Biochemist: A phenylalanine flanked by two lysines stands out on one strand of this site. The target is the 3-hydroxyacyl-ACP dehydratase FabZ from Desulfobulbales, an enzyme of fatty acid synthesis.

Its sequence is: MIDSRIAALIPHRPPFLWVDRIIDITGDTLTCEKDIDANLDLFSGHYPDFPIMPGVLVCEAIFQAGALLYGILHQGRQEVDGDKVPVLAKINHAKFKRPVMPGANLFISVSLVETYGHVSHFKGSAHVGDELCVKTDFTTALAPRLQSS

The starting minibinder, 71 residues long, is: GRRLSPAERADAAEELVKRDFPEFYEALAPSFESSRKTGEFEVSLEFNEEELAAAYAVLLRIHDILFGVRQ

This is the structural model for those sequences.
């Protein structure tokens, strides 16, 4: 079952939802977690003899956390058309320090640095335990979401 | 097995991008140079909505080179 706060704020759904739980929201910073199930089908193909979480999916988890944080901070303050969502527009900087292995608990932190109009700048990181795996600065822009009728 | 040095990883990533993602080479060239210089892999990539899938594909391939995973 999807955490109802997450489901209300971002449109992502299983199997492409990479945030499981909100842990804390303080100021402009969100922390959240994702359990990387060792039995995910993607590991049979990435890679059969050396399963690792694809680096882009670790980044995707951070970006989804950014969209979640944006929704939290801007609830009830959106433009006339409330169907817009943050969409990744730029990876300003990314650092890949350690691989994320099957079965890891991914601890994600994102901070909203600044918003200019429809463009927002974030800093984010993902850890397993105390070990930094990915750190990234990224930019989103608001785009229309497809409405479900 | 032997781990690739930071410079070897940057060289491998640069070769892959030139070959398979030439449309991203100009944007990524500074990242390869920075990675050789600092010893840490860093990337900066700007793209529009139409390029999103291609951008994810190139980052996937670069990430795999970082950790020595064969393609």
């Amino acid at each position: 079952m999807i955490d109802s706060r997450i489901a209300a704020l971002i449109p992502h759904r299983p199997p492409f939802l990479w945030v499981d739980r909100i842990i804390d929201i303080t100021g402009d910073t969100l922390t959240c977690e994702k359990d990387i199930d060792a039995n995910l089908d993607l590991f049979s193909g990435h890679y059969p003899d050396f399963p690792i979480m694809p680096g882009v999916l670790v980044c995707e988890a951070i970006f989804q956390a950014g969209a979640l944080l944006y929704g939290i901070l801007h609830q009830g303050r959106q433009e006339v058309d409330g169907d817009k969502v943050p969409v990744l527009a730029k990876i300003n900087h990314a650092k890949f320090k350690r691989p994320v292995m099957p079965g890891a608990n991914l601890f994600i932190s994102v901070s909203l640095v600044e918003t200019y109009g429809h463009v927002s700048h974030f800093k984010g990181s993902a850890h397993v335990g105390d070990e930094l795996c990915v750190k990234t600065d990224f930019t989103t822009a608001l785009a229309p979401r497809l409405q479900s009728s | 097995g032997r781990r690739l040095s930071p410079a070897e990883r940057a060289d491998a990533a640069e070769e892959l991008v030139k070959r398979d993602f030439p449309e991203f080479y100009e944007a990524l060239a500074p990242s390869f140079e920075s990675s050789r210089k600092t010893g840490e892999f860093e990337v900066s990539l700007e793209f529009n909505e139409e390029e999103l899938a291609a951008a994810y594909a190139v980052l996937l391939r670069i990430h795999d080179i970082l950790f020595g995973v064969r393609q």

How should I read the comparisons?

Structural biologist: Every structure and outcome here is computed, and none is measured. Each mutant of the binder is compared with the baseline, the best design up to that point. The starting design has no reliably predicted position on the target.

Biochemist: What does D64V do, in the binder's third helix?

Structural biologist: Predicted affinity is essentially unchanged, so the baseline stays. Valine removes a negative charge, but neither version docks convincingly enough to assign contacts.

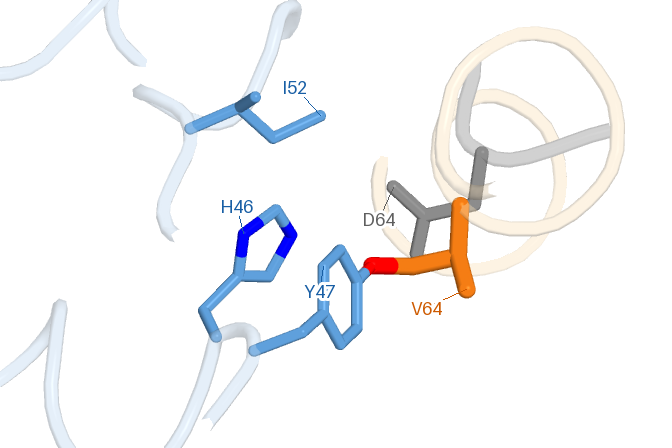
D64V near target His46, Tyr47 and Ile52, with the old side chain gray, the new one orange and target residues blue. These views use one predicted model apiece and draw its polar contacts as dashes; the description keeps to bonds found in a majority of the models.

Biochemist: And L59R, in the same helix?

Structural biologist: It is predicted to destabilize the complex and is dropped. A hydrophobic side chain becomes long and charged, but with both placements uncertain, no contact can be blamed.

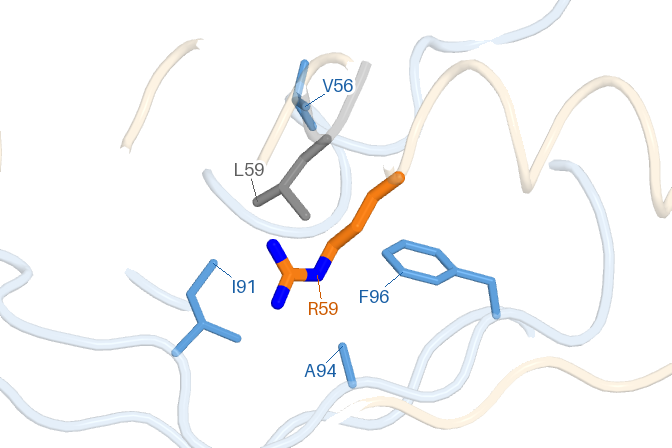
L59R with target Val56, Ile91, Ala94 and Phe96.

Biochemist: What about V43I, in the binder's first strand?

Structural biologist: Predicted affinity holds level, and valine stays. With or without the extra carbon, the binder's position is unresolved.

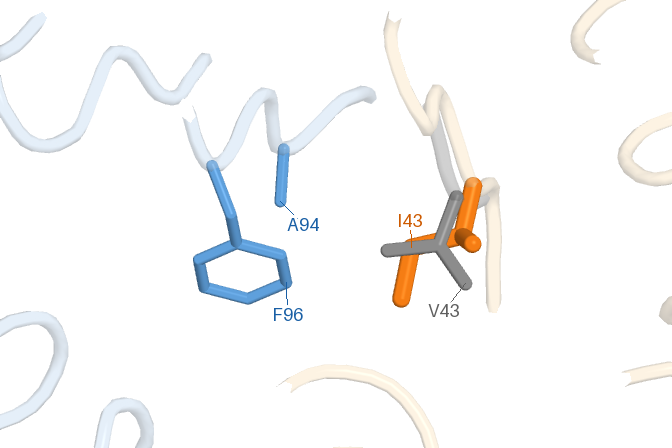
V43I beside target Ala94 and Phe96.

Biochemist: How does D64W fare?

Structural biologist: It makes no appreciable difference to predicted affinity and is set aside. A large aromatic ring settles the docking no better than valine does here.

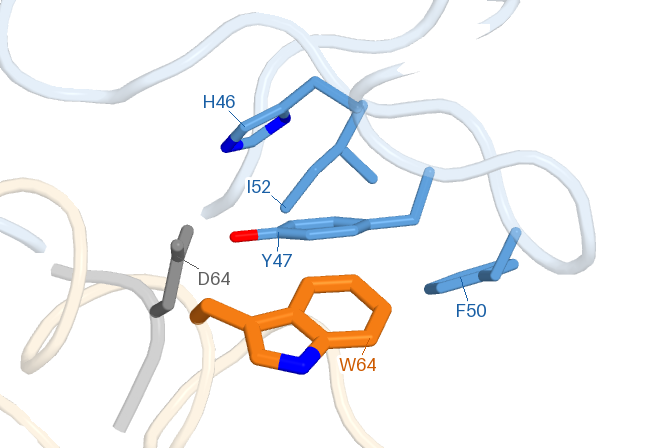
D64W with target His46, Tyr47, Phe50 and Ile52.

Biochemist: And S44D, in the first strand?

Structural biologist: Predicted affinity increases, and this mutant becomes the baseline. The binder now has a credible placement, its strand paired with a target strand and its Asp44 hydrogen-bonded to target His93. A carboxylate is a good acceptor for a histidine ring NH, so it may help fix the alignment of the strands.

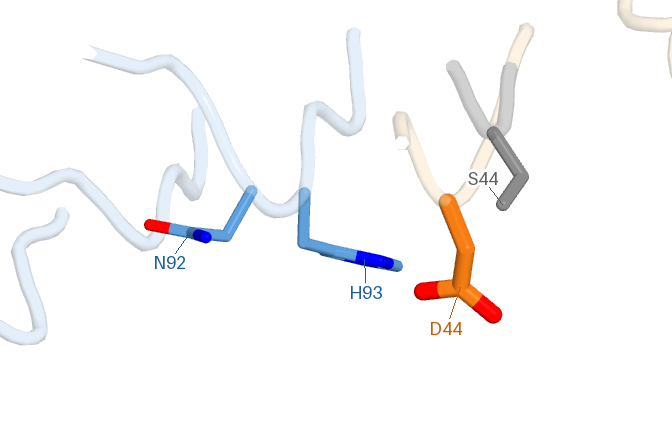
S44D near target Asn92 and His93, with the old binder laid onto the new pose.

Biochemist: What happens with L52I, in the third helix?

Structural biologist: Predicted affinity is about the same, so leucine remains. Both isomers rest against target Leu88 and Ala89, while isoleucine exchanges target Ile91 for Lys90. That looks like an even trade in packing.

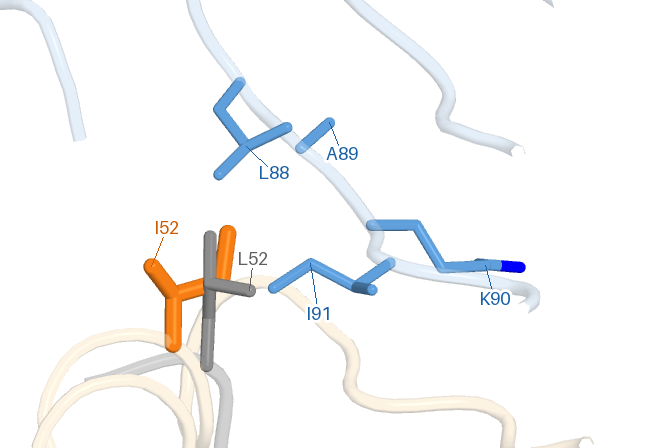
L52I with target Leu88, Ala89, Lys90 and Ile91.

Biochemist: And Y56D, a turn further along?

Structural biologist: There is no clear change in predicted affinity, and tyrosine is retained. Its ring lies against target Val56, Phe63, Leu88 and Ile91, whereas aspartate only grazes Val56 and Ile91. The contacts don't explain why losing that much packing is tolerated.

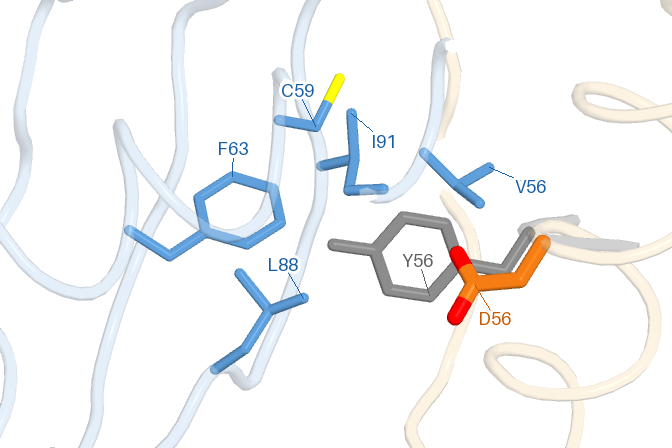
Y56D among target Val56, Cys59, Phe63, Leu88 and Ile91.

Biochemist: What does G68L do, in the loop after that helix?

Structural biologist: Predicted affinity decreases, so glycine stays. Glycine brushes target Phe50 and Ile52, while leucine makes fuller contact with target Tyr47 and Ile52. Since the added packing doesn't pay, the loop may need a backbone shape that glycine adopts more easily.

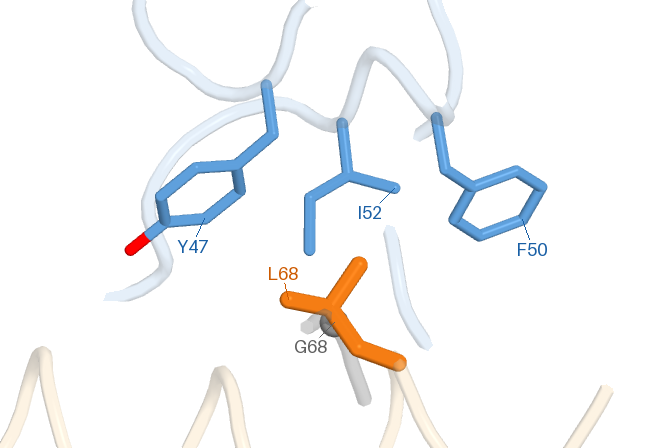
G68L near target Tyr47, Phe50 and Ile52.

Biochemist: How does V43I behave with the binder's Asp44 in place?

Structural biologist: Here it is predicted to destabilize the complex and is discarded. Valine's backbone hydrogen-bonds to target His93 and to the backbone of target Ala94; isoleucine simply leans on Ala94. Binder Glu46 gains contact with target Lys90, but binder Asp44 loses its bond to His93. The extra bulk probably disturbs the strand pairing.

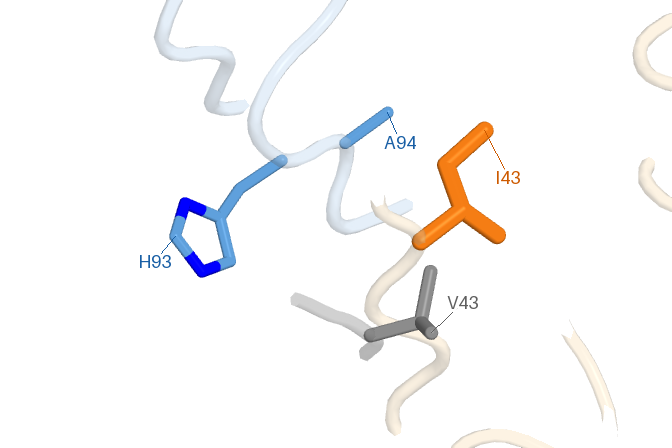
V43I beside target His93 and Ala94.

Biochemist: What about L60G, in the third helix?

Structural biologist: Predicted affinity increases greatly, and L60G joins S44D in the baseline. Leucine sits against target Val56, which glycine hardly reaches, but the neighbours rearrange. Binder Tyr56 gains contact with target Cys59 and a hydrogen bond to the backbone of target Glu60. Binder Asp64 settles against target His46 and gives up a hydrogen bond to target Tyr47. Glycine usually costs helix stability, so I infer that removing the side chain more than compensates by letting the helix seat better.

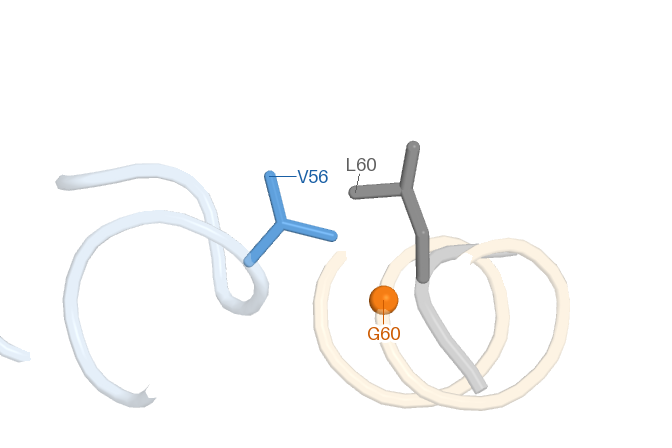
L60G opposite target Val56.

Biochemist: And V43F, back in the strand?

Structural biologist: It is predicted to destabilize the complex severely, so valine stays. The ring contacts target Ile91, His93 and Ala94, and the backbone bond to Ala94 survives. However, binder residues 43 and 44 lose their hydrogen bonds to target His93, binder Glu42 loses its salt bridge to target Lys95, and binder Leu45 leaves target Ile91. As with isoleucine, a larger side chain seems to displace its neighbours.

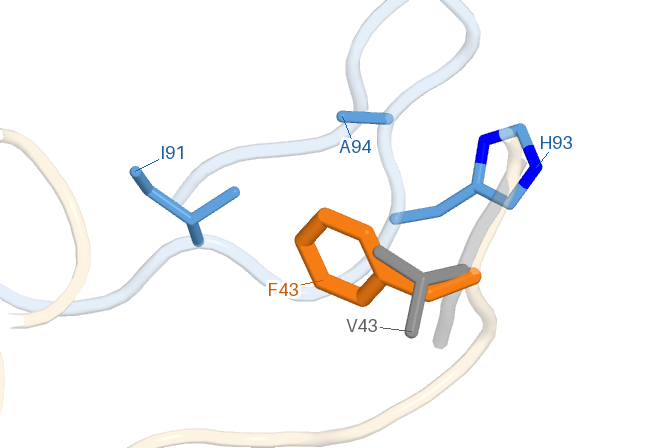
V43F with target Ile91, His93 and Ala94.

Biochemist: What does D64Q do on this baseline?

Structural biologist: Predicted affinity decreases sharply, and the mutant is dropped. Aspartate nestles against target His46 and Tyr47, hydrogen-bonding to His46 and the backbone of target Gly55. Glutamine touches and bonds to Tyr47 alone, and binder Tyr56 loses target Leu88. A longer, neutral amide apparently cannot replace the short carboxylate. The neutral results for valine and tryptophan come from a binder with no settled interface to lose.

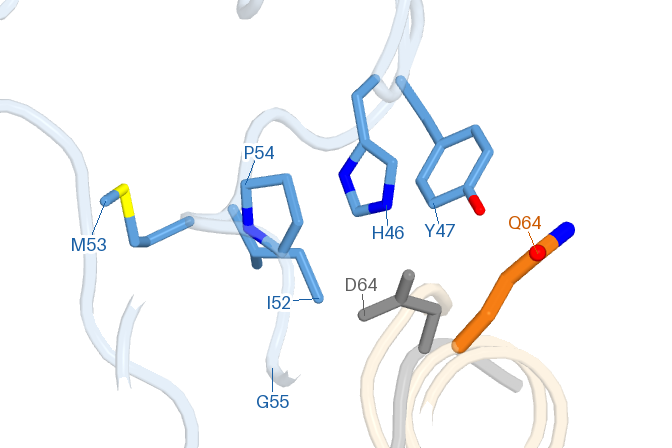
D64Q near target His46, Tyr47, Pro54 and Gly55.

Biochemist: How about F67M, at the end of the third helix?

Structural biologist: A large decrease in predicted affinity rules it out. Both side chains meet target Phe96, Lys97, Arg98 and Pro99. The mutant even adds contacts, from binder Phe47 to target Lys90 and Ile91, and from binder Val69 to target Ile52. The contacts alone don't account for the loss, though a rigid ring may fill this patch better than a flexible chain.

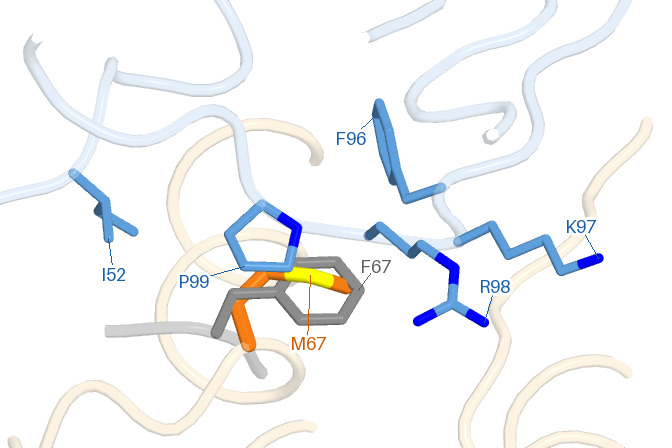
F67M with target Phe96, Lys97, Arg98 and Pro99.

Biochemist: And F47Q, in the loop after the binder's strand?

Structural biologist: This mutation is predicted to stabilize the complex and is carried into the baseline. Phenylalanine only skims target Lys90. Glutamine lies against it and hydrogen-bonds to the backbone of target Ile91, although binder Leu45 loses contact with that residue. An amide plausibly suits a strand edge, where backbone groups offer bonds that a phenyl ring cannot make.

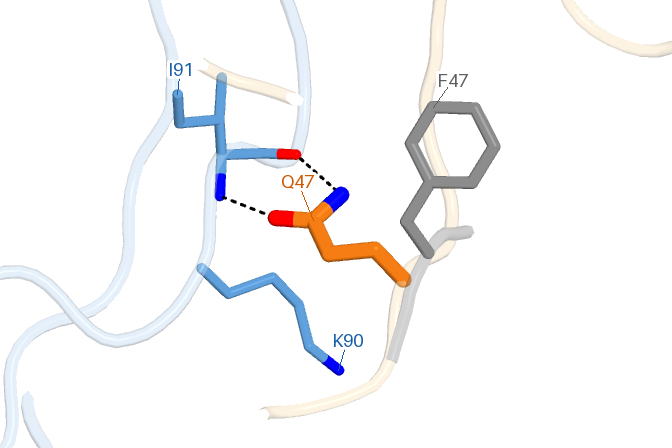
F47Q beside target Lys90 and Ile91.

Biochemist: What happens with F67S?

Structural biologist: Predicted affinity decreases steeply, so phenylalanine remains. Of the target stretch from Phe96 to Pro99, serine reaches only the proline. New contacts from binder Asp64 to target Ile52 and binder Val69 to target Tyr47 don't make up for it. Taken with methionine, this suggests that both size and shape matter here.

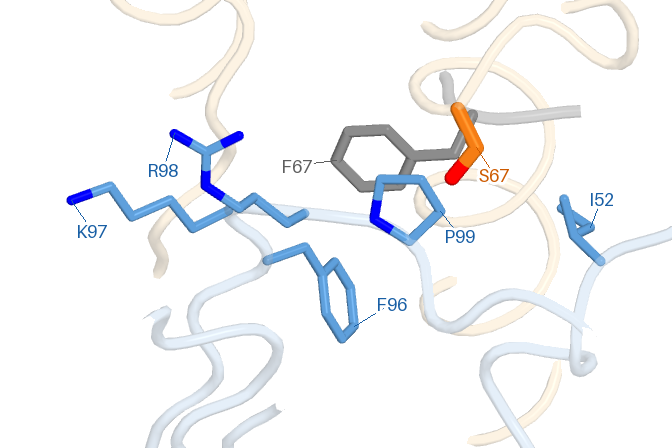
F67S with target Ile52, Phe96, Lys97, Arg98 and Pro99.

Biochemist: And L59V, in the middle of the third helix?

Structural biologist: It is predicted to destabilize the complex and isn't kept. Leucine spans target Ile91, Ala94 and Phe96, while valine retains only Phe96, and binder Leu52 also loses target Ile91. Valine is probably too short for this hydrophobic surface. Arginine has the length but carries a charge, which may explain its earlier result.

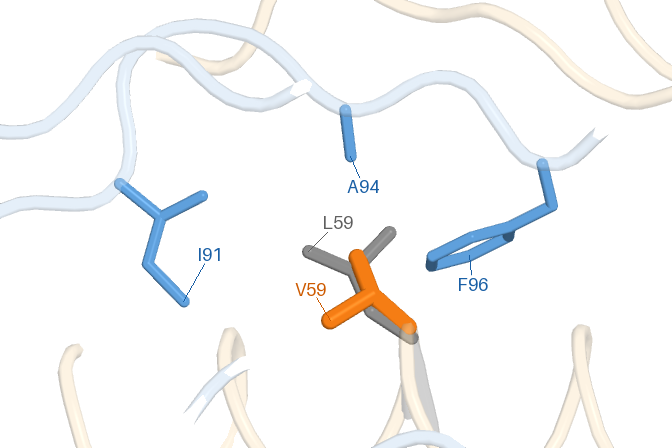
L59V facing target Ile91, Ala94 and Phe96.

Biochemist: What does E42L do, in the first strand?

Structural biologist: Predicted affinity decreases by a wide margin, and glutamate stays. Leucine still lies against target His93 and Lys95, but it cannot make glutamate's hydrogen bond to the histidine or its salt bridge to the lysine. With the packing partners unchanged, those polar interactions are the likely difference.

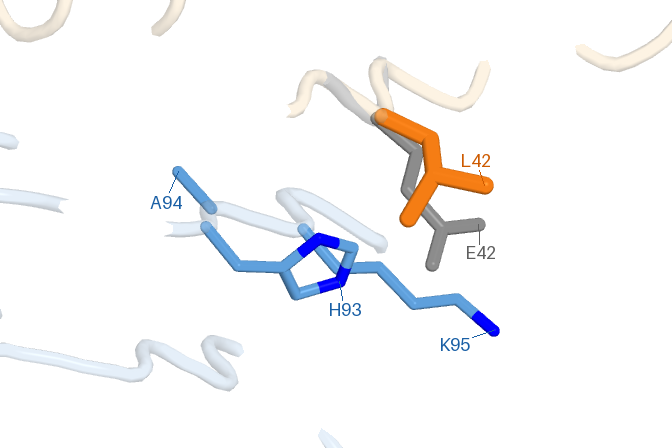
E42L near target His93, Ala94 and Lys95.

Biochemist: How does D64A fare?

Structural biologist: It is predicted to destabilize the complex strongly, so the baseline stands. Alanine keeps contact with target Tyr47 but loses the packing against target His46 and Pro54, along with the hydrogen bonds to His46 and the target's Gly55 backbone. Glutamine forfeits the same bonds, which points to aspartate's particular reach and charge.

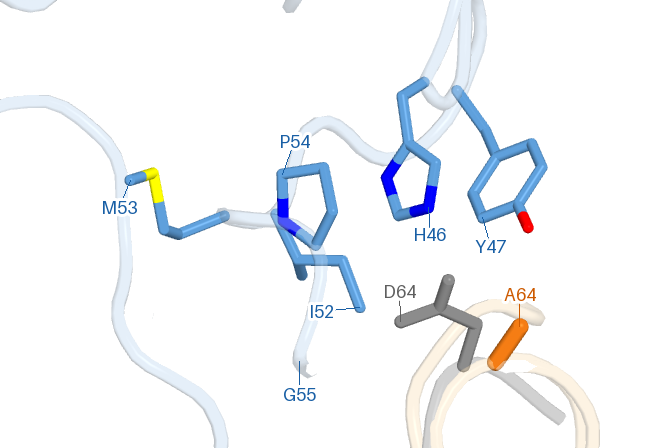
D64A near target His46, Tyr47, Pro54 and Gly55.

Biochemist: Which design comes out best overall?

Structural biologist: The one carrying S44D, F47Q and L60G. Its predicted affinity is far above that of the start, and its interface is modelled with confidence.

Its sequence is: GRRLSPAERADAAEELVKRDFPEFYEALAPSFESSRKTGEFEVDLEQNEEELAAAYAVLGRIHDILFGVRQ

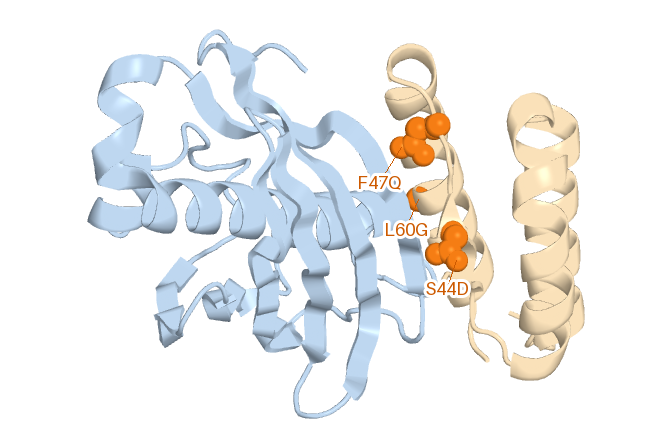
The whole final complex, with the target pale blue, the binder pale orange and side chains that differ from the start as orange spheres.

Biochemist: So what does this target want from a binder?

Structural biologist: The predictions favor a strand and a helix working together. Binder Phe41, Val43 and Leu45 pair through their backbones with target Phe96, Ala94 and Asn92, respectively. Position 43 does best as a compact valine, with acids on either side: binder Glu42 for target His93 and Lys95, and binder Asp44 for that same histidine. Just beyond, binder Gln47 offers an amide to the target's backbone.

On the binder's helix, the predictions favor Leu59 for the hydrophobic face of the target strand, Asp64 for target His46 and Gly55, and aromatic Phe67 for target Phe96 through Pro99. Glycine is much preferred to leucine at binder position 60. Binder Leu52 and Tyr56 also line the interface, though each tolerates a substitution on an earlier baseline, and binder His63 contacts target Gly55 and Phe96 but is untested.

In the binder, the predictions argue against added bulk at 43, 60 or 68, against a shorter or positively charged side chain at 59, and against giving up the carboxylates at 42 and 64 or the ring at 67.